# Fitting a minibinder to dTDP-4-amino-4,6-dideoxygalactose transaminase

The binder covers a surface of helices and loops on this bacterial enzyme, where hydrophobic side chains lie among charged and polar ones.

Target sequence: MEIGGYIELEKSNKKMLYADKILLNAGRNCLKYIIKAKNIQKIYLPYFLCDSVRDACKDEYINIAYYHISDNFLPKSIELQHDEWIYVVNYYGQLSNQKLEELHNEFSGRMIVDNAQAYFQEPVIGIDTLYTCRKFFGVADGAILSTSQLMTSELSKDESFQHMNFLLGRFERSASEFYGEYAENNKRFKNEPIKKMSELTKNLLNGIDYEFVKEARTTNFNYLHQQLKDINLLTVTKVEGAFAYPLMIENAAEIRKQLIAKKIYIPLLWPNVLDDVEEDSLEYQLALNILPLPCDQRYGVKEMDIIVSEIMNQLRL

Starting binder, 64 residues: MTEEEIQEALNSPLFQEEMATSTGKKLAKINFGVILDKGDIDKMSLEDKEVLVLEARITFSQKF

Here is the predicted structure of the unmutated complex.
């Protein structure tokens, strides 16, 4: 124990959401944790998914199969055989907890829920559920796992103090200067063993004003939805504390380029899907034609209106 | 971004790695037609070069 000397980074006296859950270093490691703890041998992944999830499954040497989804983000035409599991993604928070309970019963309890895009949706008790903290907050590591089955082995603690520079630089300068460091931090989790969330990330998450974040995201999402629902090819349900607003339109690739040219940064989620499925599949069209519009706590309705106005301008041309 | 920053990004190992993948090539074809080599990129306007860099960064950073 050390007493005196210079003072470290200030500690929060508040508690993060889900402080009572299993706090791990990365979302992919939440999945590996469940695979090990439940002795999973075969899992169904949706085609509409980031390739890092299947990479995590490959690292665990389990059998992988795939399923298609509908345009309301529900699994299509899938029936699990004995001891097979399904990985269900809560895309844009569009699957309510009631729906997740129905799916869990349908799959005889052999279901994992990926809530990486639904941070403010509480896990259903008895359903294995994971969250990825950096999808919503400026942290270098961190994921949250709700599960009833604990691994028997002890986990070491991750450390993120050497991986904070891109966050600090983004705070005082520009994102472009620190992009390389951001990308390197994301890559490190490919080879990182399952570890507990770093003390630094726990402290940062403790200090977040969750009511403010939830309200800001909800207000922004509702504004975007009110303005865009009539042109959206998706039927979108309102959600609180949203990840992003999913606008599906024809010719979205051109509109995304025009938005990026105006410094409105819209990713294609997920580029691997364009290789993984045929062009006439729904998942290809979802990847190509959904614009995930930013609605996060950095912005208010003024910025949302800028996004809407630019989209409407592009559509009239 | 300045012209120098855009050129530095286009030449960076990270950008080259991302765009060399099958997925990166398909994305470039969808968004900008066929961009198969440095000569094709060099012919792009500065604005299109910047969008190419930003598109790659935004899209390839979206991992699990």
């Amino acid at each position: 124990m050390e007493i005196g000397g210079y003072i470290e980074l200030e500690k929060s006296n508040k508690k993060m959401l889900y402080a009572d859950k299993i706090l791990l270093n990365a979302g992919r490691n939440c999945l590996k944790y469940i695979i090990k703890a439940k002795n999973i041998q075969k899992i169904y992944l949706p085609y509409f998914l980031c390739d890092s999830v299947r990479d995590a499954c490959k690292d665990e040497y389990i059998n992988i199969a795939y399923y298609h989804i509908s345009d309301n983000f529900l699994p299509k035409s899938i029936e699990l055989q004995h001891d097979e599991w399904i990985y269900v993604v809560n895309y844009y928070g569009q699957l309510s907890n009631q729906k997740l309970e129905e799916l869990h019963n349908e799959f005889s309890g052999r279901m994992i829920v990926d809530n990486a895009q639904a941070y403010f949706q509480e896990p259903v008790i008895g359903i294995d559920t994971l969250y990825t903290c950096r999808k919503f907050f400026g942290v270098a590591d961190g994921a949250i796992l709700s599960t009833s089955q604990l691994m028997t082995s002890e986990l070491s603690k991750d450390e993120s103090f050497q991986h904070m520079n891109f966050l600090l630089g983004r705070f005082e300068r520009s994102a472009s200067e620190f992009y390389g460091e951001y990308a390197e931090n994301n890559k490190r989790f490919k080879n990182e063993p399952i570890k507990k969330m770093s003390e630094l990330t726990k402290n940062l998450l403790n200090g977040i004003d969750y009511e403010f974040v939830k309200e800001a995201r909800t207000t922004n999402f509702n504004y975007l939805h009110q303005q865009l629902k009539d042109i959206n090819l998706l039927t979108v349900t309102k959600v609180e504390g949203a990840f992003a607003y999913p606008l599906m339109i024809e010719n979205a690739a051109e509109i995304r380029k025009q938005l990026i040219a105006k410094k409105i940064y819209i990713p294609l989620l997920w580029p691997n899907v364009l290789d993984d499925v045929e062009e006439d599949s729904l998942e290809y069209q979802l990847a190509l034609n959904i614009l995930p519009l930013p609605c996060d706590q950095r912005y208010g309705v003024k910025e949302m209106d800028i996004i809407v106005s630019e989209i409407m301008n592009q559509l009239r041309l | 971004m300045t012209e120098e920053e855009i050129q530095e990004a286009l030449n960076s190992p990270l950008f080259q790695e991302e765009m060399a993948t099958s997925t990166g090539k398909k994305l470039a074809k969808i968004n900008f037609g066929v961009i198969l080599d440095k000569g094709d990129i060099d012919k792009m306007s500065l604005e299109d070069k910047e969008v190419l860099v930003l598109e790659a960064r935004i899209t390839f950073s979206q991992k699990f």

All structures and outcomes here come from computation, with nothing measured in the laboratory. Each mutant is compared with the parent sequence, meaning the best design so far. Residues belong to the binder unless marked as the target's.

## 1. E50Q+F64W

Problem: What do E50Q in helix 4 and F64W at the tail's tip do?

Solution: The ranking is about the same. Q50 gives up a salt bridge to target K263. W64 keeps much of the phenylalanine's packing and hydrogen-bonds to target Y87 and D114, so gain and loss may cancel.

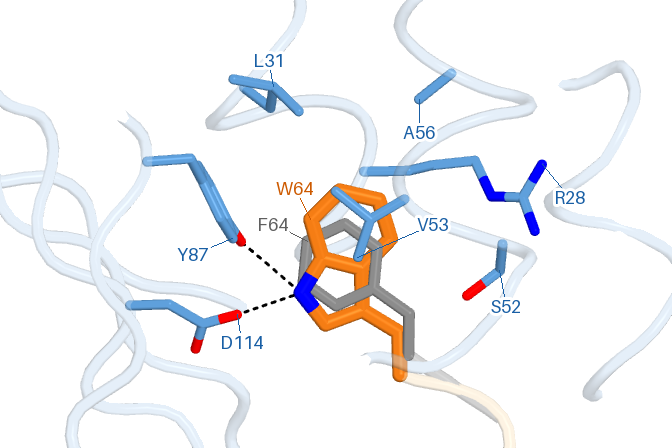
F64W near target R28, Y87 and D114, with the old side chain gray, the new one orange and target residues blue. The close-ups each come from a single predicted structure, whose polar contacts are dashed; some don't hold up in repeat predictions, and the text doesn't count them.

## 2. E18L+D48E

Problem: How does E18L in helix 2 fare with D48E in helix 4?

Solution: It ranks about level with the parent sequence. Leucine loses the hydrogen bond to target Y179, which seems dispensable. Neither acid at position 48 has a lasting target contact.

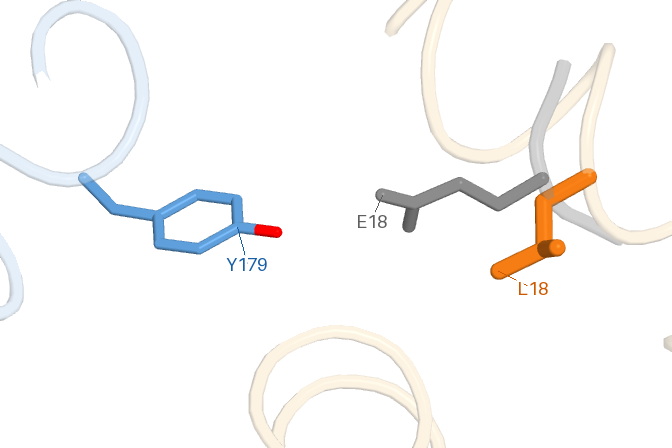
E18L beside target Y179.

## 3. R57V+F64V

Problem: What if valine replaces both R57 in helix 4 and the terminal F64?

Solution: The mutant ranks lower. V57 still touches target Y179 but loses its backbone hydrogen bond there. The smaller V64 no longer reaches target R28, V53 or L130, perhaps leaving that pocket underfilled.

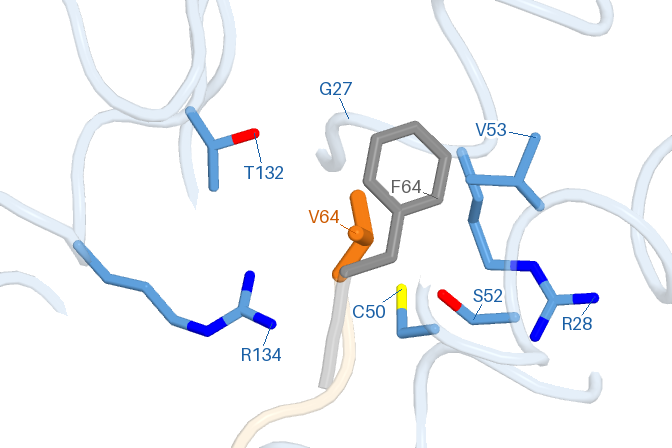
F64V among target G27, R28, C50, S52 and V53.

## 4. F32S+R57M

Problem: Does F32S in helix 3, paired with R57M, change the ranking?

Solution: It hardly moves. S32 loses contact with target K257, while M57 rests on target Y179 without the backbone hydrogen bond. Methionine's long chain may stand in for arginine's nonpolar stem.

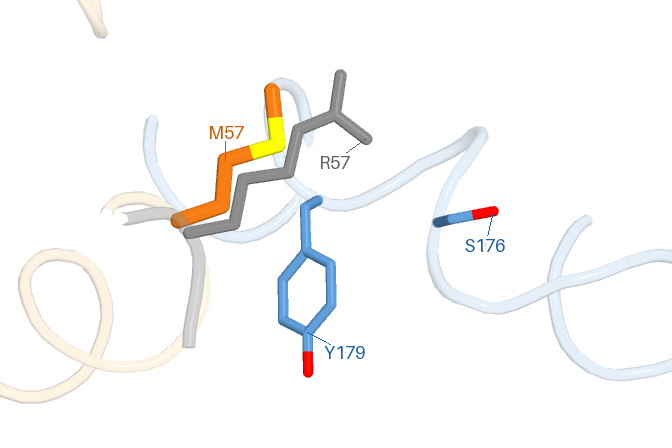
R57M near target S176 and Y179.

## 5. T59S+F64Q

Problem: What comes of T59S in helix 4 together with F64Q?

Solution: The pair is favored by the calculation and enters the parent sequence. S59 preserves threonine's packing and its hydrogen bond to the backbone of target L268. Q64 trades aromatic packing for a hydrogen bond to target D114, lying against target L49, C50 and V53. An amide may suit this partly polar pocket, though neither mutation is tested alone.

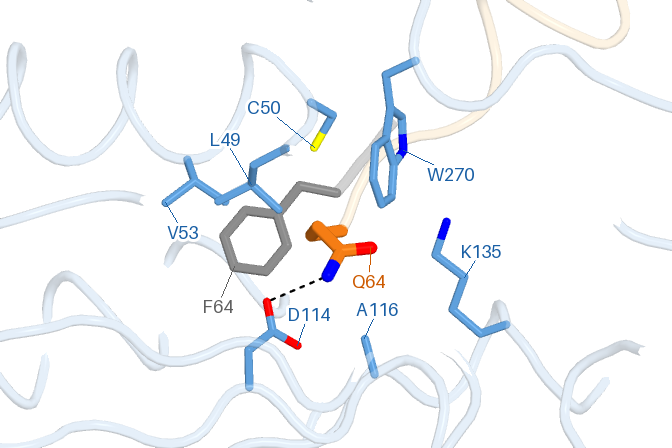
F64Q among target L49, C50, V53 and D114.

## 6. T23S+E55L

Problem: How do T23S in helix 3 and E55L in helix 4 compare with the parent sequence?

Solution: This mutant ranks higher, and both mutations are carried forward. S23 hydrogen-bonds to the backbone of target P271, where threonine bonded to target D275. L55 exchanges a salt bridge with target R256 for packing against it, and still touches target I260. Elsewhere, L27 settles onto target L268. Any of these shifts could contribute.

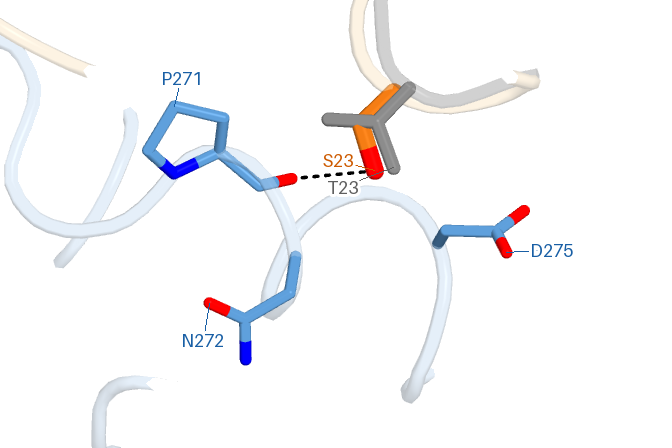
T23S beside target P271, N272 and D275.

## 7. L36A+I58E

Problem: What happens with L36A in a loop and I58E in helix 4?

Solution: The result is roughly a tie. Position 36 makes no stable target contact either way. E58 keeps target Y265 and P267 but lets go of target I260 and I266. The contacts do not explain why a charge is tolerated on this hydrophobic patch.

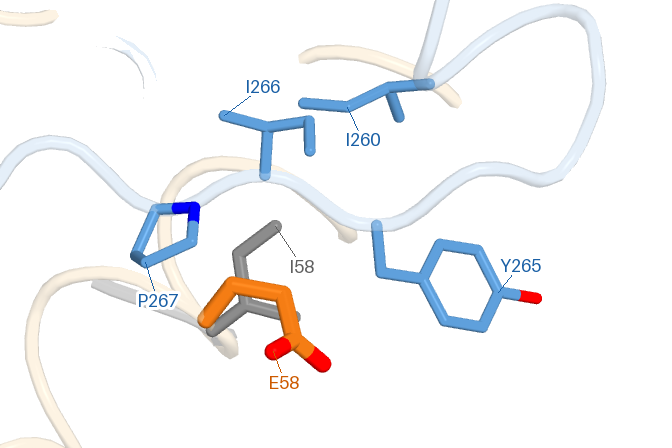
I58E with target I260, Y265, I266 and P267.

## 8. N31D+I58T

Problem: Where does N31D in helix 3, combined with I58T, rank?

Solution: It ranks lower. D31 swaps a backbone hydrogen bond to target K257 for a salt bridge with target R256. T58 retains only target P267, suggesting that threonine covers too little of the patch, although N31D may share the cost.

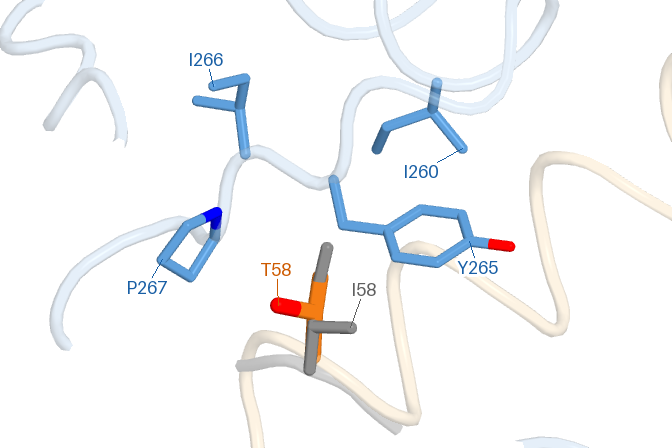
I58T with target I260, Y265, I266 and P267.

## 9. L36A+L54Q

Problem: What is the effect of L36A alongside L54Q in helix 4?

Solution: The calculation shows no clear preference. A36 stays off the interface, and Q54 lies against target I260 and Y265 as leucine does, apparently supplying enough nonpolar surface.

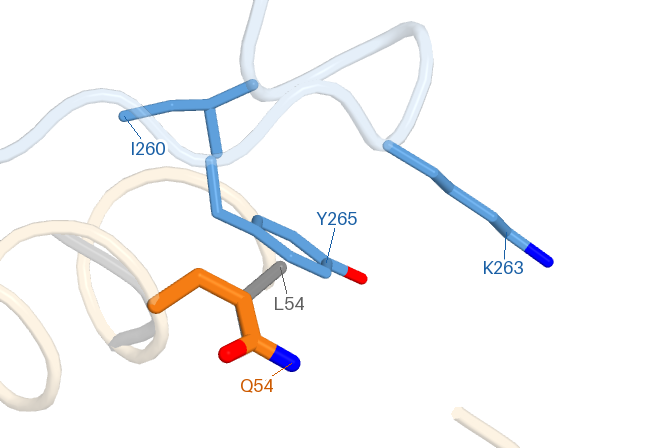
L54Q near target I260, K263 and Y265.

## 10. E18G+L27A

Problem: How does the design respond to E18G plus L27A in helix 3?

Solution: It ranks far lower. L27 sits against target L268, which alanine only grazes, and S23 loses its bond to target P271. E18 has only a marginal contact with target Y179 to lose, but glycine may also destabilize helix 2.

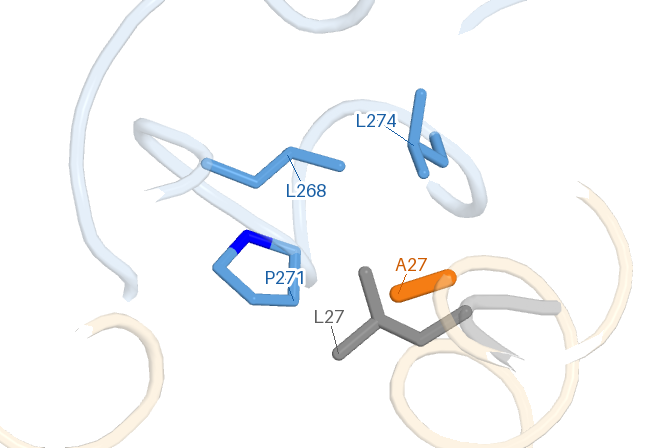
L27A near target L268, P271 and L274.

## 11. L55M+S59W

Problem: What follows from L55M and S59W, both in helix 4?

Solution: They are disfavored by the calculation. M55 shifts from target R256 to target K257. W59 reaches target L274 but forfeits the hydrogen bond to the backbone of target L268. L27 and V51 also lose packing, which suggests crowding by the large ring.

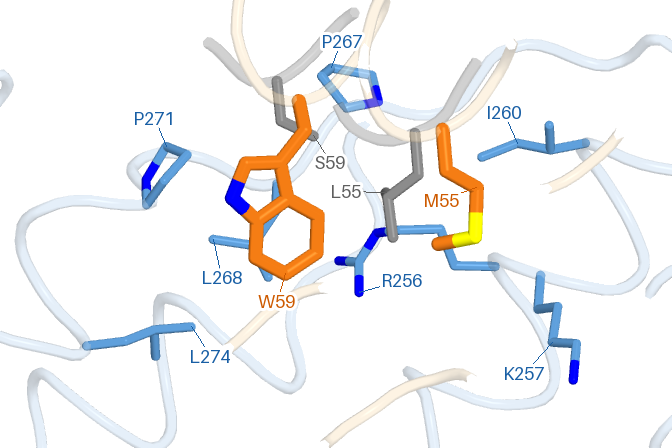
S59W and L55M with target R256, K257, I260, L268 and L274.

## 12. S23E+Q64D

Problem: What do two acids, S23E and Q64D, do to the ranking?

Solution: They leave it nearly unchanged. D64 forms salt bridges with target R28 and R134 in place of hydrogen bonds to target D114 and T132. E23 loses the bond to target P271 and approaches target D51 and D275, where repulsion may offset any gain.

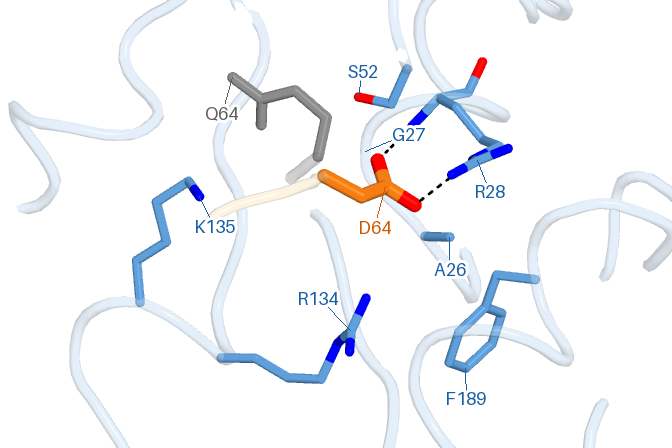
Q64D among target R28, S52 and R134.

## 13. L27E+S59H

Problem: How does the combination of L27E and S59H fare?

Solution: It is strongly disfavored by the calculation. E27 still touches target L268 and H59 keeps the hydrogen bond to its backbone, but L55 comes away from target R256 and I260, and S23 loses its bond to target P271. Charge and bulk beside a hydrophobic residue may shift both helices.

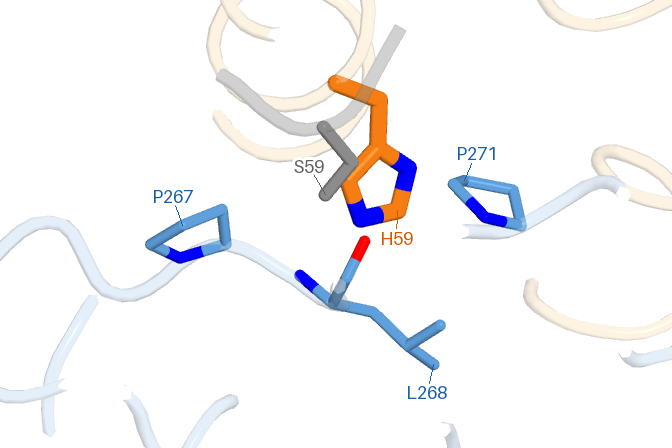
S59H beside target P267, L268 and P271.

## 14. I30Y+R57L

Problem: What about I30Y in helix 3 with R57L?

Solution: This pair ranks lower than the parent sequence. Y30 leans on target L288, which isoleucine only brushes, and L57 stays on target Y179. However, S23 and N31 lose their hydrogen bonds to target P271 and K257, possibly because tyrosine displaces helix 3.

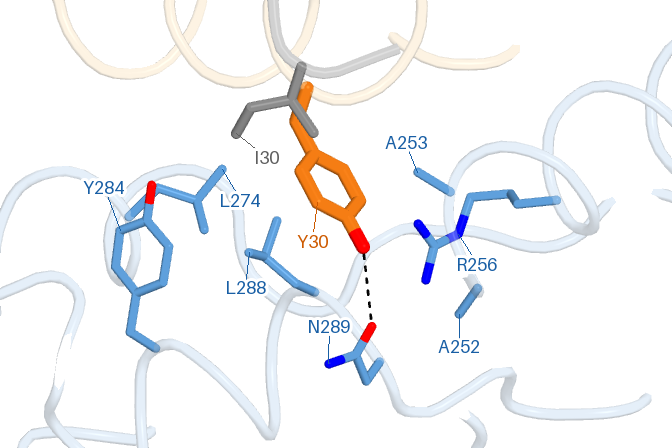
I30Y near target A253, L274, Y284 and L288.

## What this target wants from a binder

The best design is mutant 6, which carries T23S+E55L+T59S+F64Q. It ranks far higher than the start, and its interface is predicted with confidence.

Final sequence: MTEEEIQEALNSPLFQEEMATSSGKKLAKINFGVILDKGDIDKMSLEDKEVLVLLARISFSQKQ

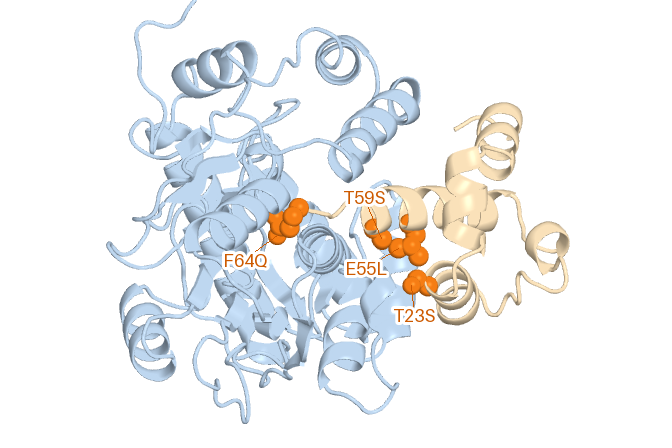
The final complex, with the target pale blue, the binder pale orange and the side chains changed from the start as orange spheres.

Because mutations come in pairs, preferences at single positions are inferences. Around target L268 and P271, the predictions favor leucine at 27, with small hydrogen-bonding side chains at 23 and 59 that reach the target backbone. Along helix 4, V51, L54, L55 and I58 cover the patch around target I260, with glutamine tolerated at 54 and glutamate at 58. A long side chain at 57, arginine or methionine, suits target Y179.

At the tip, the predictions favor a residue at 64 that can bond to polar neighbors, such as glutamine or aspartate. The best design also keeps salt bridges from K26, E50 and K63 to target D275, K263 and D51, respectively.

The least favored mutants shrink L27 or give it a charge. The predictions also argue against combinations with rings at 30 or 59, glycine at 18, threonine at 58, or valines at 57 and 64.